Client: What is the target, and which site matters here?

Consultant: It is thioredoxin from Tremellales, a small protein that reduces disulfides in other proteins. The site covers its active-site motif and the neighbouring loops, strands and helices.

Client: The target sequence is: MPLSKSFRIATNTVRFARSVHSSPVARDHFLNANREVFEKRALDANSSKPLLVDFTASWCGPCKILGPMLQRLTTPDTPYDLMTVDVDENNALAAEYKVSAVPFVVGFKNGKPVDKFIGMLPEAKVKAFLESL

The starting design, a 94-residue minibinder, is: GSSDFSGLSEEERFELGVKYLADAFYRLYKKLHPGKKISLKEFVEKMKELLKKMKGKSVEELARAIKKKFGLKELSDEEMVELAESYYYLLYEQ

The predicted pose of the binder on its target:
């Protein structure tokens, strides 16, 4: 079911539009990020808000389940942000983080990777992962 | 449950778990075996053949078998166990 009229209208789209009618809230979702976006947000030493970086791929079945779950768990009213990075479009970046399989999720805090998990997890375990960051 | 598969038969859950594990490793497999031209569908079938033989084995045994069968050298043993564990109950439980 699409989000029909909330300020989260562009559900899977990160937009930093200059707007006269909506808050340009720092997006907690940086979907399909490239290296430049990754470096500005994930490596920002001044950002204490934990960020999940989901290394993903379009052909990956479990990624299609985990992705929406991560989005629900990182809405703006939570202490967490989310970024997704397509490994086929960002091969060098994925290699830097030794992404060996997908989904591959890395938690960042204060500009540094602090923990990770690989594969699909049930929601309770993803929540525990977030709380441990 | 975030992954409620109760509407699927045991066979359907197994097939889904096979697909999910194959999806997880397909990119790595192709990277490590560049001379092999294998489609994702073919890779899924090879994974299925292995996973049928592993019913009743531990997560650790399953992880080792997958890593060895597909030559996934860049994946640590710990990472392989983590991935196998992600889908173990989908594959073999209920």
């Amino acid at each position: 079911m699409p989000l029909s009229k909330s300020f989260r209208i562009a559900t899977n789209t990160v937009r930093f539009a200059r707007s006269v009618h909506s808050s340009p809230v720092a997006r907690d979702h940086f979907l399909n990020a490239n290296r430049e976006v990754f470096e500005k947000r994930a490596l920002d030493a001044n950002s204490s808000k934990p960020l999940l970086v989901d290394f993903t791929a379009s052909w990956c079945g479990p990624c299609k389940i985990l992705g929406p779950m991560l989005q629900r768990l990182t809405t703006p009213d939570t202490p967490y942000d989310l970024m997704t990075v397509d490994v086929d479009e960002n091969n060098a970046l994925a290699a830097e983080y030794k992404v060996s399989a997908v989904p591959f999720v890395v938690g960042f805090k204060n500009g540094k990777p602090v923990d990770k998990f690989i594969g699909m997890l049930p929601e309770a375990k993803v929540k525990a992962f977030l709380e441990s960051l | 449950g975030s992954s409620d598969f109760s509407g699927l038969s045991e066979e359907e859950r197994f097939e889904l778990g096979v697909k999910y594990l194959a999806d997880a490793f397909y990119r790595l497999y192709k990277k490590l075996h560049p001379g092999k031209k294998i489609s994702l569908k073919e890779f899924v079938e090879k994974m299925k053949e292995l996973l049928k033989k592993m019913k009743g084995k531990s997560v650790e045994e399953l992880a080792r078998a997958i890593k060895k069968k597909f030559g996934l050298k860049e994946l640590s043993d710990e990472e392989m166990v983590e991935l196998a564990e992600s889908y173990y109950y989908l594959l073999y439980e209920q």

Consultant: All structures and binding outcomes here are computed, not measured. Each trial mutates the parent, meaning the best binder so far, and is compared with it.

Client: Should I prioritize E79R with Y87W when choosing which binders to make?

Consultant: No, predicted binding falls. These mutations reverse a charge and enlarge an aromatic ring in binder helix 4. Neither parent nor variant docks reliably, so contacts cannot explain the drop.

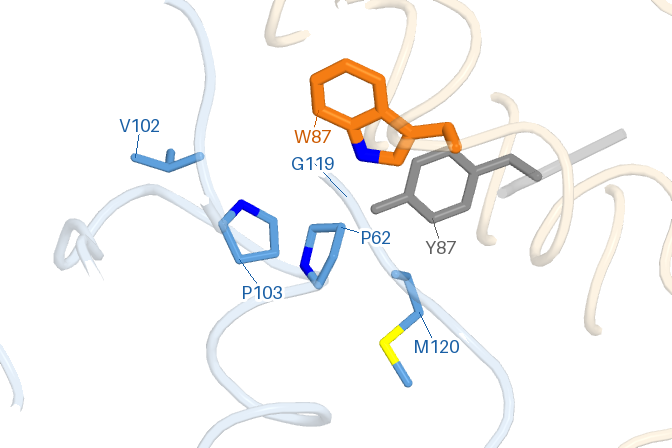
Binder Y87W is shown near target P62, P103 and M120, with the old side chain gray, the new one orange and target residues blue. Only one of the repeated predictions is pictured each time, with dashes for its possible hydrogen bonds; a bond that most other predictions lack is treated as absent in the text.

Client: Is Y87D a favourable change?

Consultant: No, it is predicted to be unfavourable. A small acid replaces the ring, again with no dependable pose to interpret. The starting design remains the parent.

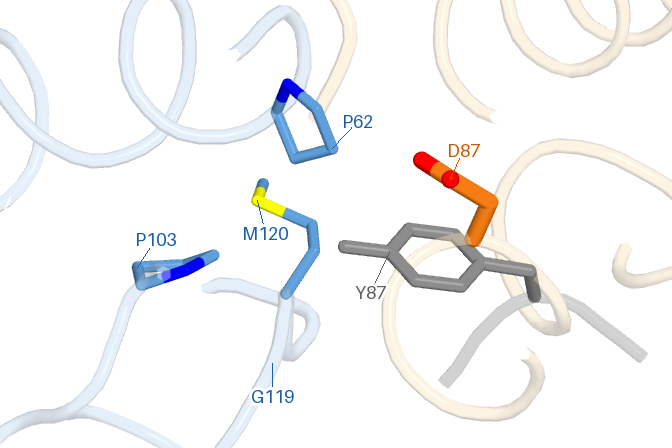
Binder Y87D is shown near target P62, G119 and M120.

Client: How does A24S with L83N stack up against the parent?

Consultant: Far ahead in predicted binding, and a well-defined complex appears. Binder S24, in helix 1, makes a backbone-to-backbone hydrogen bond with target V102, while binder N83, in helix 4, rests against target I118. Both side chains become more polar, which may suit a surface with exposed backbone, but neither can take the credit alone. Both carry forward.

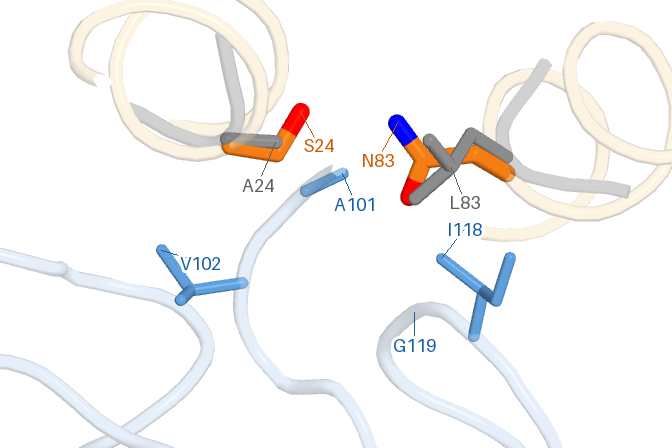
Binder A24S and L83N are shown near target A101, V102 and I118.

Client: Should I prioritize E85W?

Consultant: No, expected binding falls sharply. Binder E85, in helix 4, has no consistent contact with the target, yet tryptophan there leaves the docking uncertain. The contacts do not explain this.

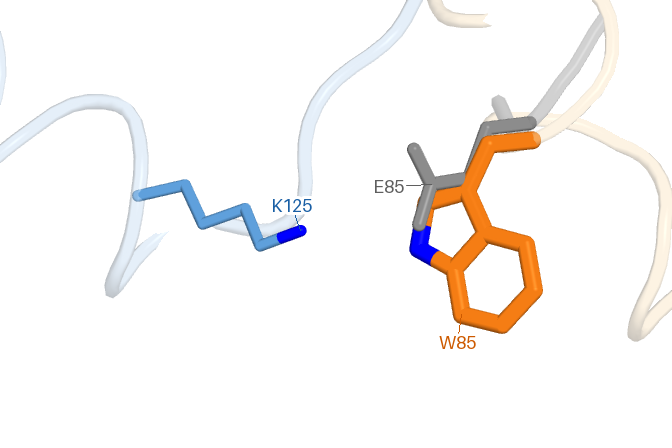
Binder E85W is overlaid on the earlier design's pose, near target K125.

Client: Is S24A with S86N favourable?

Consultant: No, it is modelled as strongly unfavourable, with no reliable pose. Parent S86, in helix 4, lies against target G119 and M120 and hydrogen-bonds to the M120 backbone. Asparagine may be too long there, but the return to alanine at binder position 24 could also matter.

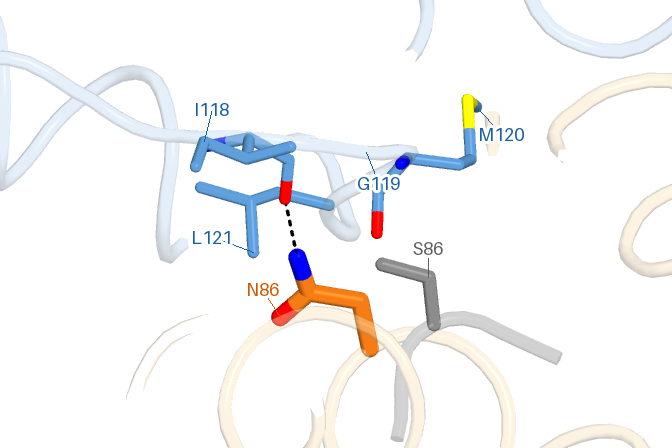
Binder S86N is shown near target I118, G119 and M120.

Client: How does D23L compare with the parent?

Consultant: Far behind it in the predictions. Binder D23, in helix 1, touches target C60 and hydrogen-bonds to the backbone of target G61. A leucine side chain cannot accept a hydrogen bond, which may be why the binder loses its defined placement.

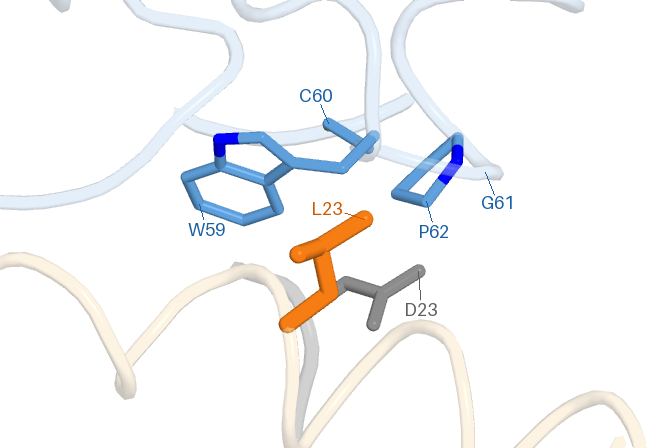
Binder D23L is overlaid on the earlier design's pose, near target W59, C60 and G61.

Client: Does S86T deserve priority?

Consultant: No, predicted binding drops steeply and the pose becomes uncertain. Threonine keeps the hydroxyl but adds a methyl branch. The fit against target G119 and M120 is probably too close to admit it.

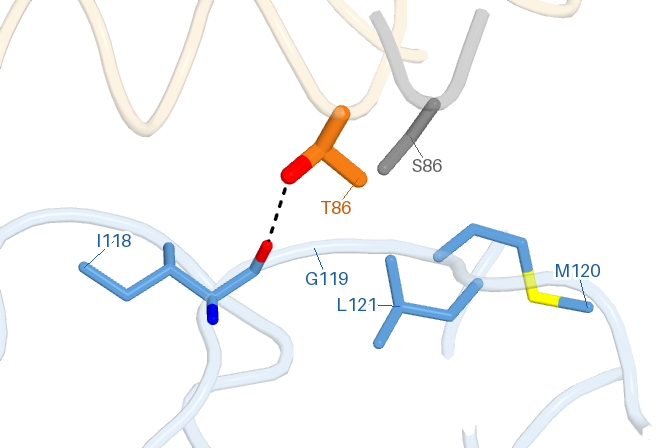
Binder S86T is shown near target G119, M120 and L121.

Client: Would D23E be a favourable change?

Consultant: Yes, it is predicted to be favourable. Binder E23 keeps the contact with target C60 and the bond to the G61 backbone, and also reaches target W59. Binder Y20 gains contact with target I65. The extra methylene seems to add reach while preserving the acidic group. D23E joins the parent.

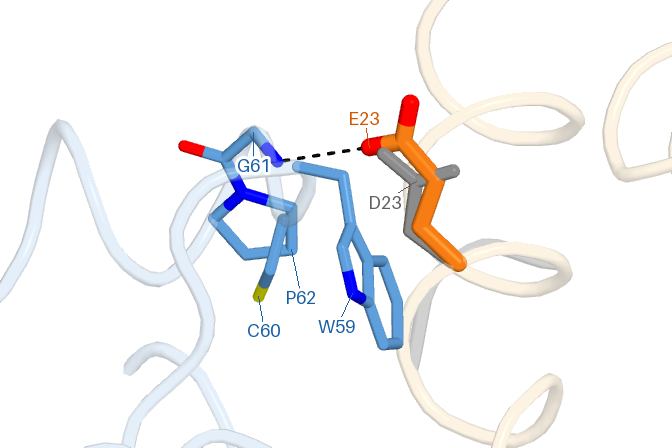
Binder D23E is shown near target W59, C60 and G61.

Client: Where does N83F stand against the parent?

Consultant: Far behind on computed binding. The ring touches target A101 and G119 as well as I118. Binder S24 adds a hydrogen bond to the target V102 backbone, and binder R27 a salt bridge to target D88. However, binder Y26 leaves target W59, and binder Y87 loses its bond to the target M120 backbone. The bulk may shift the binder, trading valuable contacts for poorer ones.

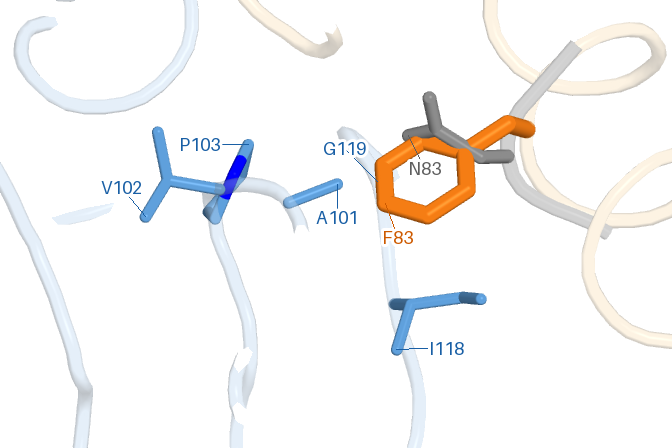
Binder N83F is shown near target A101, I118 and G119.

Client: Should I prioritize E79R on its own?

Consultant: No, modelled binding falls a long way. Binder E79 forms a salt bridge with target K116 and leans on target I118. Arginine would put a positive charge near that lysine, and repulsion plausibly explains why no convincing complex remains.

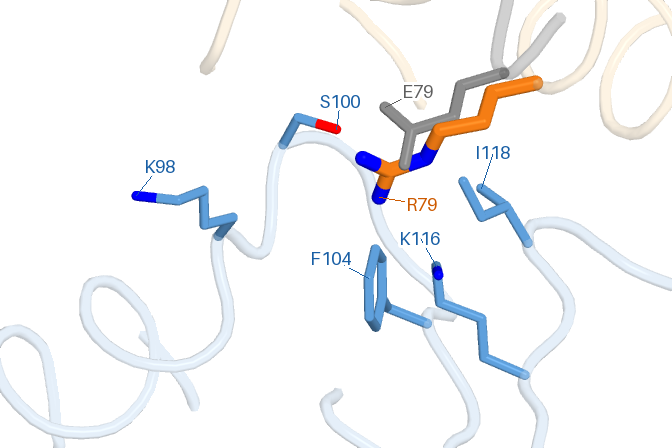
Binder E79R is shown near target S100, K116 and I118.

Client: Is Y20Q with R27K favourable?

Consultant: No, the prediction is strongly unfavourable, with the docking unresolved. In the parent's helix 1, Y20 covers target G61, P62, I65 and M120. Binder R27 lies against target W59 and V87 and hydrogen-bonds to target N91, including its backbone. Glutamine lacks the broad ring, and lysine lacks arginine's flat array of hydrogen-bond donors. Either loss could be responsible.

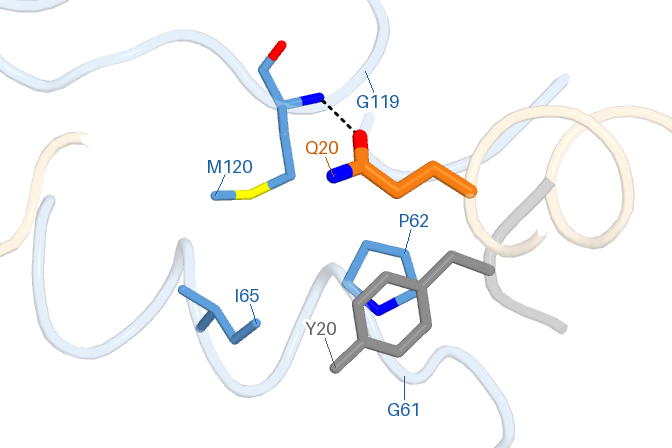
Binder Y20Q is shown near target P62, I65 and M120.

Client: How does L28A stack up?

Consultant: Ahead of the parent in predicted binding. Binder L28, in helix 1, sits against target S100, whereas alanine only grazes it. Meanwhile, binder R27 gains a hydrogen bond to the target V99 backbone, and binder N83 reaches target A101. Trimming a greasy side chain beside a polar loop residue may let its neighbours settle closer. L28A carries forward.

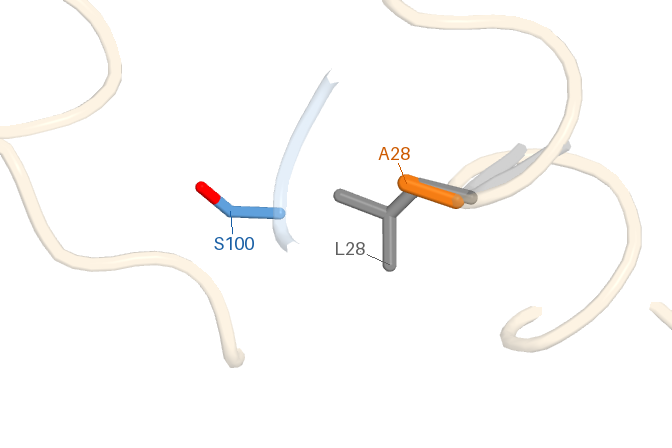
Binder L28A is shown near target S100.

Client: Should I put S86I high on my list?

Consultant: No, expected binding falls heavily, and no stable placement emerges. Isoleucine removes the hydroxyl and adds branched bulk beside target G119 and M120. Taken with threonine's result, this suggests that there is little room for more than serine.

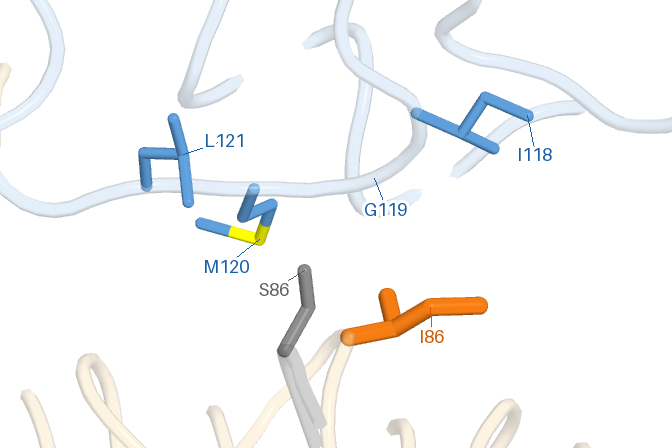
Binder S86I is shown near target I118, G119 and M120.

Client: Is F25E with L40R a favourable pair?

Consultant: No, it is computed to be highly unfavourable. Binder F25, in helix 1, meets target A101, and binder L40, in helix 2, meets target W59. Charges in these nonpolar contacts could disturb the interface or the binder's own fold. The variant has no trustworthy pose, and the two effects cannot be separated.

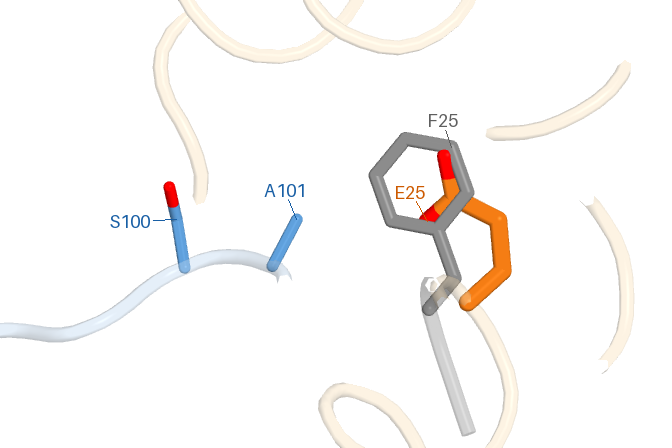
Binder F25E is overlaid on the earlier design's pose, near target S100 and A101.

Client: How does E82L fare against the parent?

Consultant: It is predicted to fall far behind. Binder E82, in helix 4, rests on target I118 and hydrogen-bonds to its backbone, while leucine hardly reaches it. Binder E23 also loses contact with target C60, and binder R27 its bond to target V99. Although I118 is hydrophobic, its backbone appears to need a polar partner.

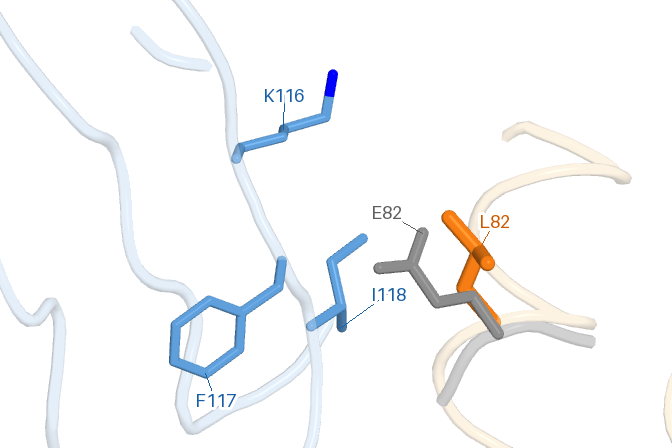
Binder E82L is shown near target K116, F117 and I118.

Client: Should I prioritize Y87W by itself?

Consultant: No, predicted binding drops markedly. Tryptophan keeps tyrosine's contacts with target P62 and M120 and adds I65, but loses the hydrogen bond to the M120 backbone. Binder A28 and K31 gain bonds to the target backbone at S100 and V99, respectively. Yet binder Y20 leaves target M120, and binder R27 loses target W59 and the N91 backbone. The larger ring may tilt the binder away from better interactions.

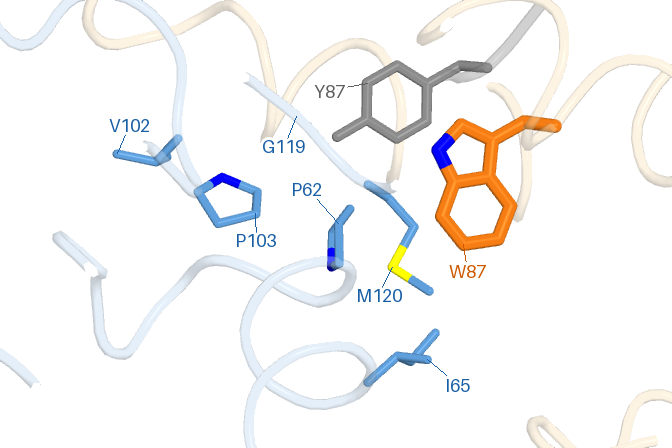
Binder Y87W is shown near target P62, I65 and M120.

Client: Is E23S with E82N favourable?

Consultant: No, it is expected to be very unfavourable, and the binding mode becomes unclear. The parent's two glutamates bond to the target backbone at G61 and I118. Shorter, neutral side chains may fail to reach those partners, though this trial isolates neither.

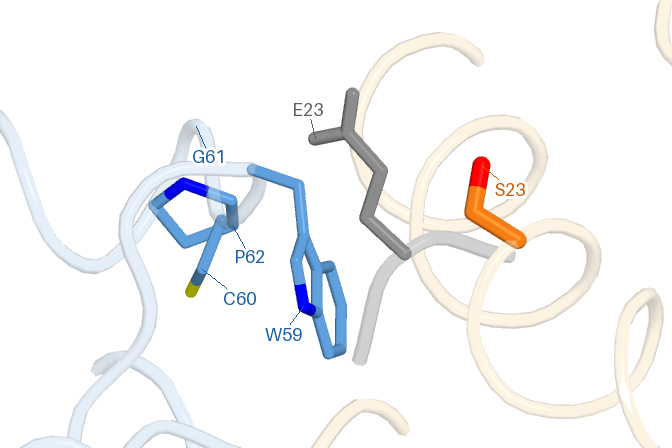
Binder E23S is shown near target W59, C60 and G61.

Client: How does L40V with E79K compare?

Consultant: Far behind the parent in modelled binding, without a credible pose. Parent E79 now hydrogen-bonds to target S100 besides meeting K116 and I118. Lysine reverses its charge, as arginine does, so repulsion is a reasonable suspect. The shorter valine may also lose touch with target W59.

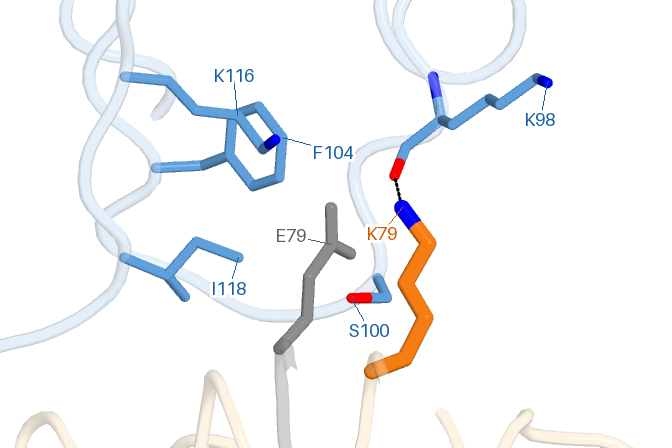
Binder E79K is shown near target S100, K116 and I118.

Client: Should I prioritize E23K with L75D?

Consultant: No, computed binding falls greatly and the docking is unsettled. Lysine cannot replace glutamate as a hydrogen-bond acceptor near target G61. Aspartate puts a charge in the binder loop where L75 touches target S100. Either mutation, or both, could account for the loss.

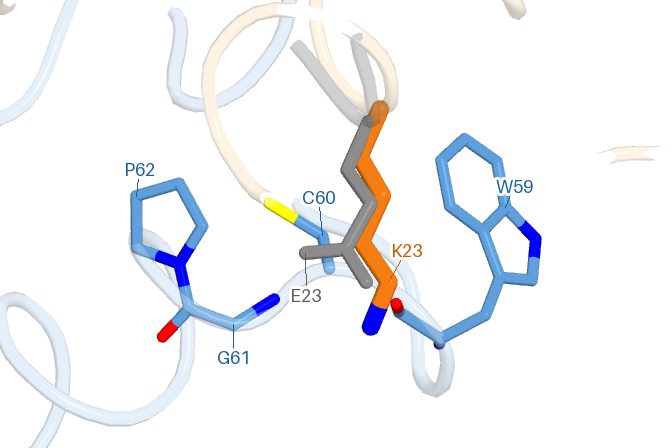
Binder E23K is overlaid on the earlier design's pose, near target W59, C60 and G61.

Client: Which design is best overall?

Consultant: The one carrying D23E, A24S, L28A and L83N. Its predicted binding is far better than the starting design's, and its interface is modelled with confidence.

Its sequence is: GSSDFSGLSEEERFELGVKYLAESFYRAYKKLHPGKKISLKEFVEKMKELLKKMKGKSVEELARAIKKKFGLKELSDEEMVENAESYYYLLYEQ

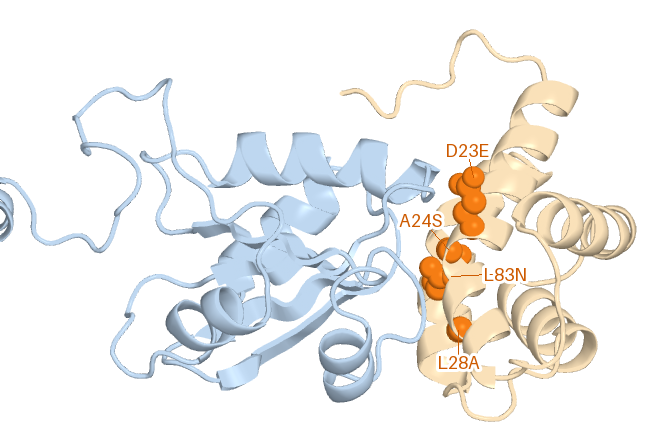
The final complex is shown with the target pale blue, the binder pale orange and the side chains that differ from the start as orange spheres.

Client: What does this target want from a binder?

Consultant: The predictions favour nonpolar packing combined with well-placed hydrogen bonds to the target backbone, mainly from binder helices 1 and 4. In helix 1, they prefer glutamate at 23, reaching target W59, C60 and G61, and a small alanine at 28. Binder S24 bonds to target V102, although its benefit is seen only together with N83.

Binder Y20 supplies an aromatic face for target P62 and I65, while binder Y26, R27 and L40 gather around target W59. Binder F5, F25 and L75 touch target M120, A101 and S100, respectively. These look worth keeping, but none is tested alone.

In helix 4, the predictions favour an acid at 79 for target K116, glutamate at 82 for the target I118 backbone, and a compact asparagine at 83. Serine at 86 and tyrosine at 87 both bond to the target M120 backbone.

They argue against positive charge at binder position 79, leucine at 23 or 82, tryptophan at 85, and extra bulk at 83, 86 or 87. A larger side chain can touch more of this target and still lower predicted binding, so judge each mutation by what happens across the whole interface.